Side-chain swaps in a minibinder for a fibronectin type III domain-containing protein

The target is a fibronectin type III domain-containing protein from Chitinophagaceae.

Target sequence: MKALILLTGIALFTSGFISNEFDRSSTAVEKKAKPSNQHFNYFRAHRMANDASLNWSVGNPMDAASFMILFSYDSQYWYEVETIPATGASVYKYRDVTCQPGTTHYKIVAIQKDLSTVESTVEVVKIVKRG

Starting binder: GMERLLREARDLRRRLLARMRARGRPSRRARAIFRELVYLLYNAENYSPAEFERRYRELAAAVRRFDQ

Backbone model:
Amino acid sequence: MKALILLTGIALFTSGFISNEFDRSSTAVEKKAKPSNQHFNYFRAHRMANDASLNWSVGNPMDAASFMILFSYDSQYWYEVETIPATGASVYKYRDVTCQPGTTHYKIVAIQKDLSTVESTVEVVKIVKRG
Amino acid sequence: GMERLLREARDLRRRLLARMRARGRPSRRARAIFRELVYLLYNAENYSPAEFERRYRELAAAVRRFDQ
């Protein structure tokens, strides 16, 4: 999903990043020379009625460009609820109103301004269907 | 082409999510339609443009009927 978004989003912009001859050699410090030092201080998720409430904090808030909100039923296949822009804040809250009854796994992917990514830990939310 | 269809499908996902939030307590059907749209986008590379467009139009129609 994220690789497809990068390739399909902006054709003129991606042509510079698709230039594989220079990126493959990686002998020059041409772009991507300084990896992000981003990390999650925490990521927590809990049930809130029929929804999931997600909370996280990042250590380098000005390095973040956006956050992908991802869910899974098995921690193997991850689906995107949405991507929200970074605001420069260190702390974020997000309510997933799209979840269904049952067990849902969540993680956040921080997309850095340099386009590198950092993932949170996985949190699990269980919404019990009332029987 | 496929790029335009992907853009339209992502826009539909965004609009559906906004409607679900505005209603406050989305129904199980709304959540199911969202899931199917997310699955379509996740598997986009496995579709021909014609197959993708067909499924996309089915989901878009379901969104329109749901909100009417």

All structures and binding effects here come from computation, with no experimental measurement.

The first step changes the binder's arginine 21 to glutamate and leucine 41 to alanine, and the predicted effect is negative. Arg21 forms a salt bridge with target Glu82, lies against Tyr94 and hydrogen-bonds to it and the Arg95 backbone. Glutamate keeps only the Tyr94 bond and probably repels Glu82. Position 41 has no lasting target contact either way.

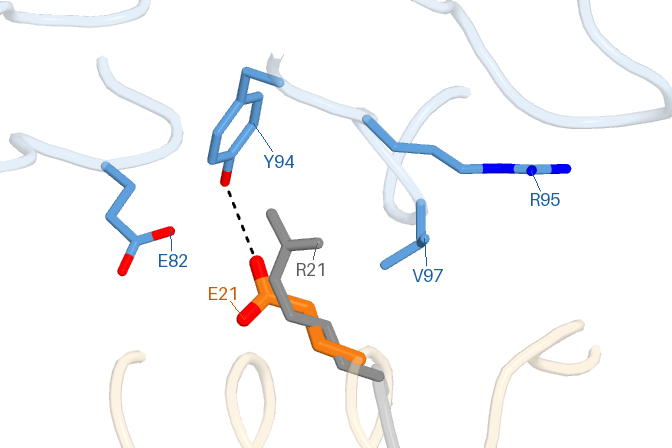
Arginine 21 to glutamate near target Glu82, Tyr94 and Arg95, with the old side chain gray, the new one orange and target residues blue. These views use one predicted model apiece and draw its polar contacts as dashes; the description keeps to bonds found in a majority of the models.

Back on the starting design, arginine 21 to glutamate is paired with arginine 28 to glutamate. The predicted effect is again negative. Glu28 turns a like-charge encounter with target Lys129 into a salt bridge, but this apparently cannot offset placing Glu21 beside target Glu82.

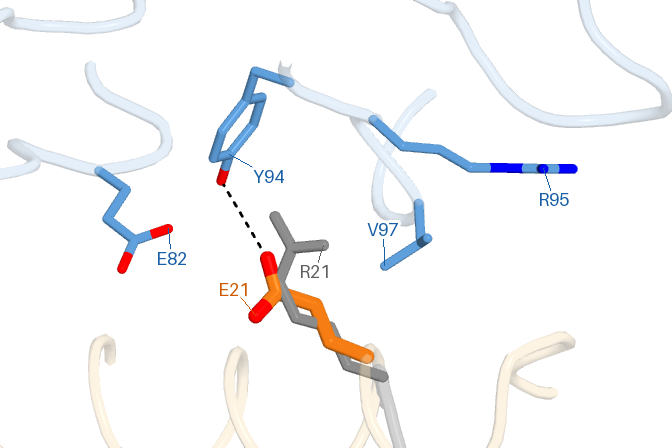
Arginine 21 to glutamate, with target Glu82, Tyr94 and Arg95.

Proline 26 to valine with arginine 31 to histidine has a strongly negative predicted effect. The binder's loop loses its contact with target Val97. His31, on helix 2, still bonds to the Val97 and Cys99 backbone, but gives up arginine's Asp51 salt bridge and Asn50 contacts. Either swap could be responsible.

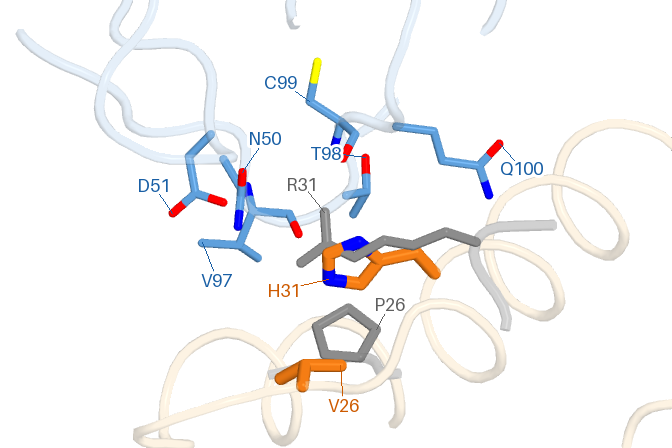
Arginine 31 to histidine and proline 26 to valine, with target Asn50, Asp51, Val97 and Cys99.

Changing glycine 1 to serine and arginine 13 to lysine gives a positive predicted effect, and this design becomes the reference for further swaps. Position 1 makes no stable contact. On helix 1, Lys13 trades arginine's salt bridge with target Glu80 for hydrogen bonds to the Glu80 and Val81 backbone, which may suit its compact amine.

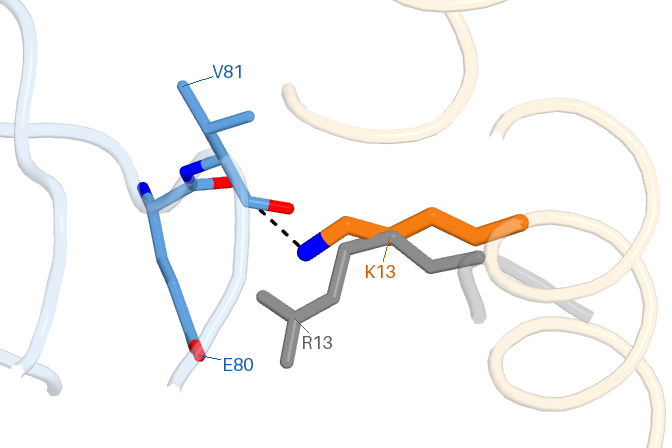
Arginine 13 to lysine, with target Glu80 and Val81.

For arginine 35 to histidine with valine 38 to alanine, the predicted effect is strongly negative. His35 hydrogen-bonds to target Tyr73 and Gln100 but lacks arginine's salt bridge to Asp96, plausibly a costly loss. Ala38 keeps Phe71 and lets go of Tyr79, while binder Tyr42 picks up Trp78.

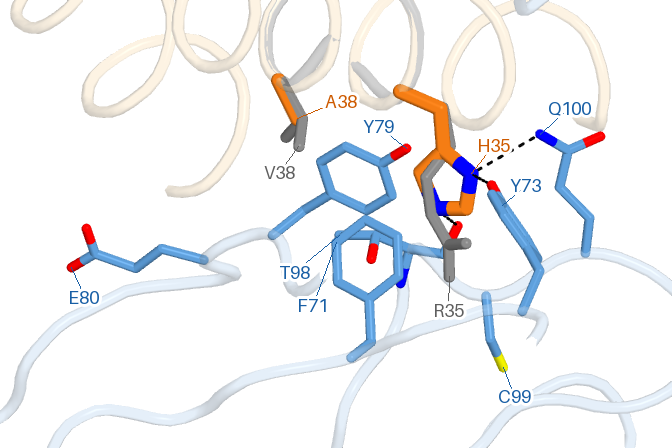
Arginine 35 to histidine and valine 38 to alanine near target Phe71, Tyr73 and Tyr79, with the old binder overlaid on the new pose.

Tyrosine 39 to methionine and tyrosine 42 to glycine together have a positive predicted effect, and both join the reference. Tyr39 has no persistent contact in the preceding reference, whereas Met39 settles against target Tyr79, which position 42 now only grazes. Binder Arg35 also gains a hydrogen bond to Thr98. Flexible methionine may fit this aromatic surface better, though the swaps cannot be separated.

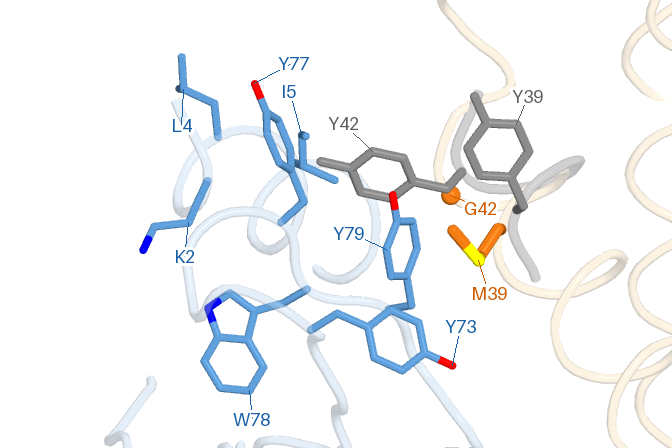
Tyrosine 42 to glycine and tyrosine 39 to methionine, with target Tyr73, Trp78 and Tyr79.

The next step takes proline 26 to alanine and arginine 31 to phenylalanine, with a strongly negative predicted effect. Phe31 rests on target Val97 and Thr98, but its ring can supply neither arginine's hydrogen bonds nor its Asp51 salt bridge. Val97 also loses touch with binder positions 26 and 20.

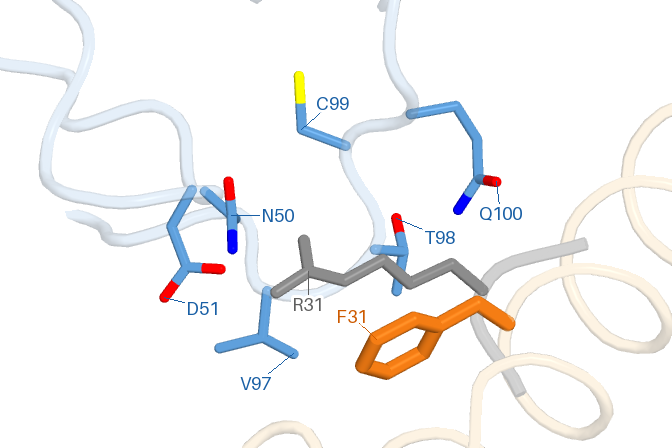
Arginine 31 to phenylalanine, with target Asn50, Asp51, Val97 and Thr98.

With lysine 13 to leucine and arginine 35 to phenylalanine, the predicted effect is strongly negative, and the binder cannot be placed reliably. Greasy side chains cannot reproduce Lys13's bonds to the target backbone or Arg35's links to Tyr73, Thr98 and Asp96, so both helices probably lose a polar anchor.

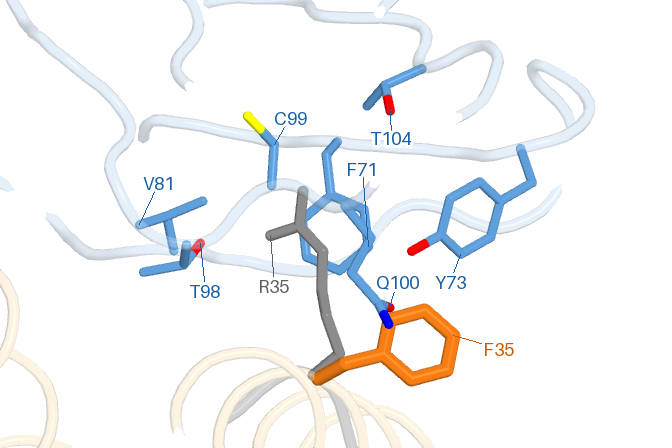
Arginine 35 to phenylalanine, overlaid on the earlier pose, with target Phe71, Tyr73 and Thr98.

Leucine 17 to phenylalanine plus phenylalanine 34 to tyrosine yields a strongly negative predicted effect. Phe17 reaches target Thr98 as well as Glu82, and Tyr34 exchanges packing against Val81 for a bond to its backbone. Meanwhile, binder Lys13 loses its backbone bonds and Met20 leaves Val97, suggesting that the added bulk displaces helix 1.

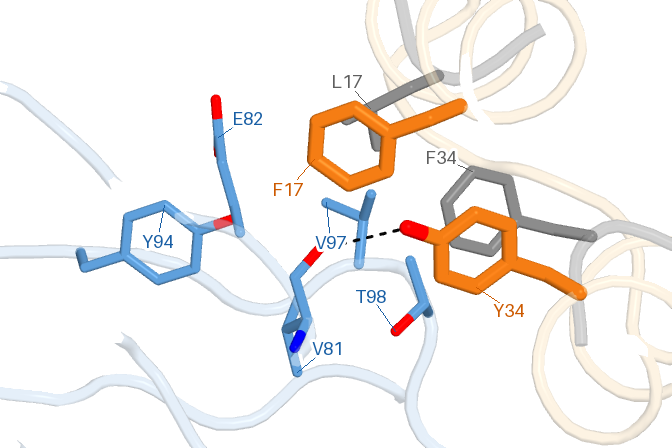
Leucine 17 to phenylalanine and phenylalanine 34 to tyrosine, with target Val81, Glu82 and Thr98.

Swapping alanine 32 to serine and glutamate 45 to arginine is neutral in predicted effect, so the reference stands. Position 32 only brushes target Gln100 before and after, and position 45 has no regular partner. Binder Met20 loses Val97 at no evident cost.

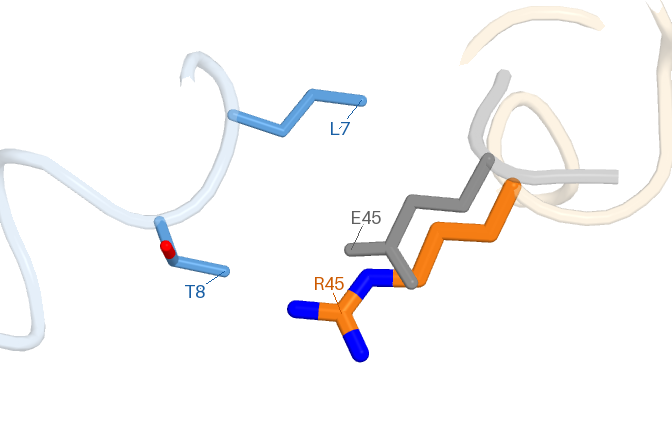
Glutamate 45 to arginine, with target Leu7 and Thr8.

Arginine 31 to histidine with arginine 35 to asparagine has a strongly negative predicted effect, leaving no trustworthy pose. Both replacements can hydrogen-bond, but they are shorter and largely uncharged, probably poor partners for target Asp51 and Asp96.

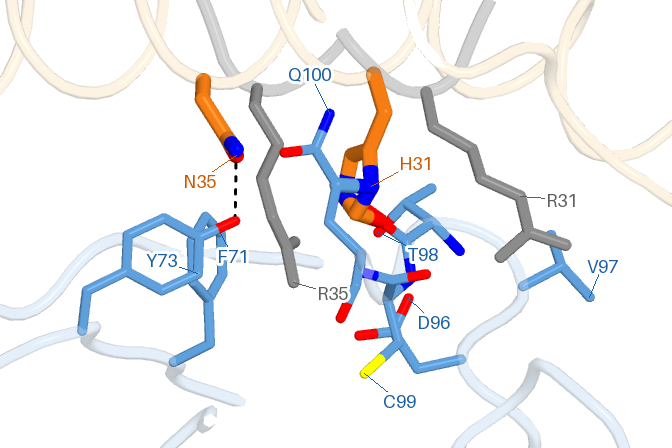
Arginine 31 to histidine and arginine 35 to asparagine, with target Asp96, Val97, Thr98 and Cys99.

When arginine 31 and arginine 35 both go to tyrosine, the predicted effect is strongly negative and the binder's placement is again uncertain. Tyrosine offers reach and a hydroxyl but no positive charge, so size and polarity seem insufficient beside the target's aspartates.

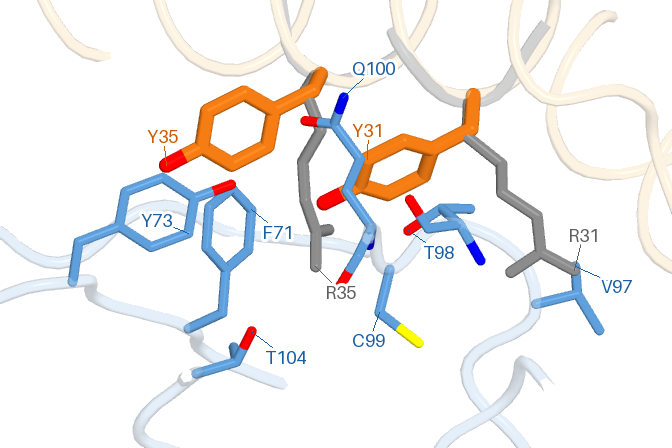
Arginines 31 and 35 to tyrosine, overlaid on the earlier pose, with target Phe71, Tyr73 and Thr98.

Alanine 32 to leucine with arginine 35 to lysine is neutral in its predicted effect, and neither is kept. Lys35 loses target Tyr73 and Gln100 but preserves the Asp96 salt bridge, the Thr98 bond and packing against Phe71. The Leu32 backbone bonds to Gln100. A long, positive side chain may be the main requirement at 35.

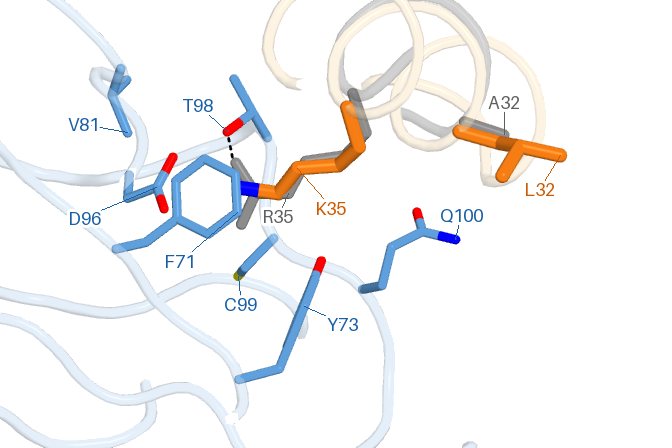
Arginine 35 to lysine and alanine 32 to leucine, with target Asp96, Thr98 and Gln100.

Pairing methionine 20 to phenylalanine with arginine 35 to lysine is also predicted to be neutral, leaving the reference unchanged. Phe20 covers target Val97 and Thr98 as methionine does, and Lys35 again holds Asp96, supporting the importance of charge there.

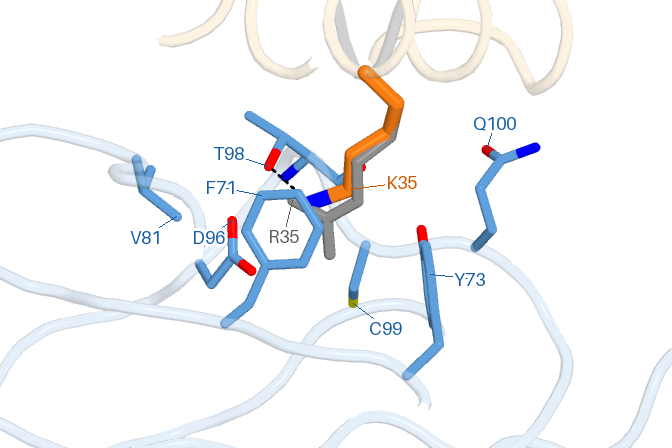
Arginine 35 to lysine, with target Phe71, Asp96 and Thr98.

Valine 38 to alanine with aspartate 67 to arginine has a positive predicted effect, and both enter the reference. Ala38 keeps target Phe71 and releases Tyr79, while position 67, on helix 3, has no settled contact. Binder Lys13 gains a salt bridge with Glu80, and Arg35 a hydrogen bond to Tyr106. Smaller alanine may let the helices seat better, though Arg67 could contribute. The earlier loss with Ala38 thus more likely reflects His35, although the surrounding sequence has changed.

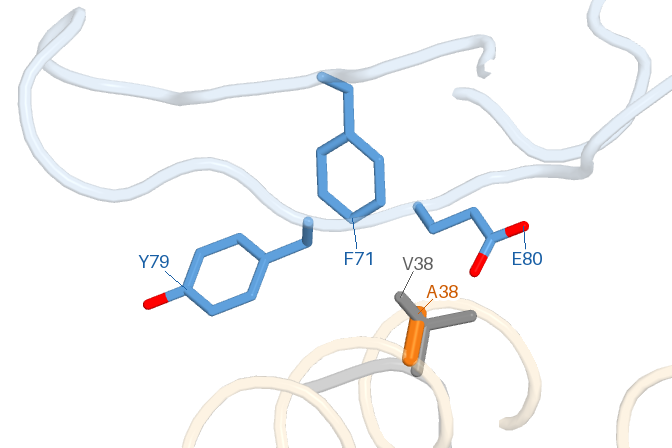
Valine 38 to alanine, with target Phe71, Tyr79 and Glu80.

For phenylalanine 34 to threonine with asparagine 43 to leucine, the predicted effect is strongly negative, and no dependable pose emerges. Asn43 only skims target Tyr79, so the likelier cause is removing the ring that lies against Val81 and Thr98, a space threonine is too small to fill.

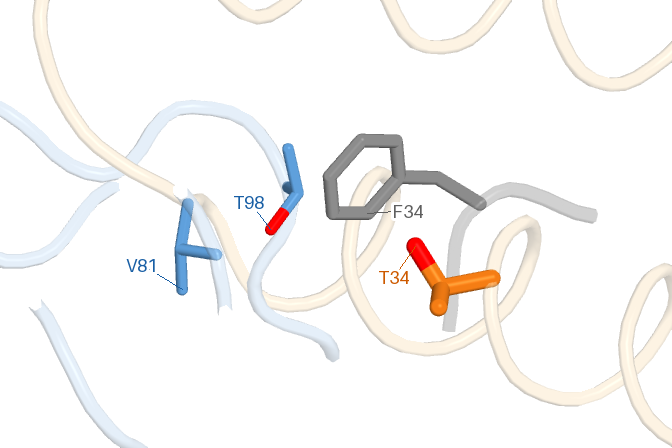
Phenylalanine 34 to threonine, overlaid on the earlier pose, with target Val81 and Thr98.

The best design carries Ser1, Lys13, Ala38, Met39, Gly42 and Arg67. Its modelled interface is confident, and it is predicted to be far better than the start.

Final binder: SMERLLREARDLKRRLLARMRARGRPSRRARAIFRELAMLLGNAENYSPAEFERRYRELAAAVRRFRQ

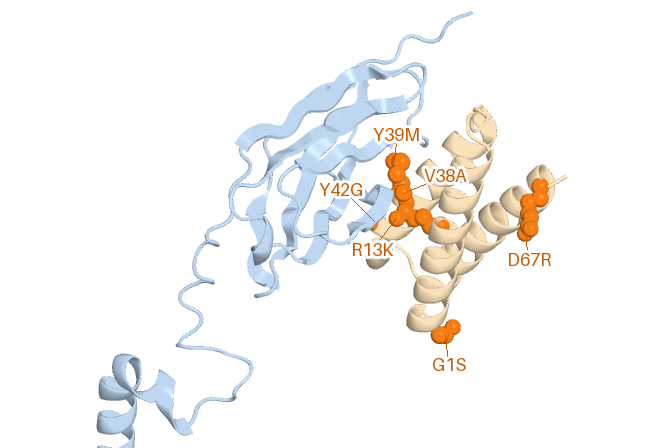
The final complex, with the target pale blue, the binder pale orange and side chains that differ from the start as orange spheres.

The predictions favor long, positive side chains facing this target's acidic residues: binder Lys13 at Glu80 and the adjacent backbone, Arg21 at Glu82, Arg31 at Asp51, and arginine or lysine 35 at Asp96. Among these sit nonpolar contacts, with Leu17 against target Glu82, Phe34 on Val81 and Thr98, Pro26 on Val97, and methionine or phenylalanine 20 on Val97 and Thr98. At the aromatic patch of Phe71, Tyr73 and Tyr79, they favor small Ala38 and flexible Met39, accompanied by Gly42.

Because every swap has a partner, individual preferences remain inferences. The predictions argue against an acid at 21, uncharged residues at 31 or 35, enlarging 17 and 34 together, and a small polar residue at 34.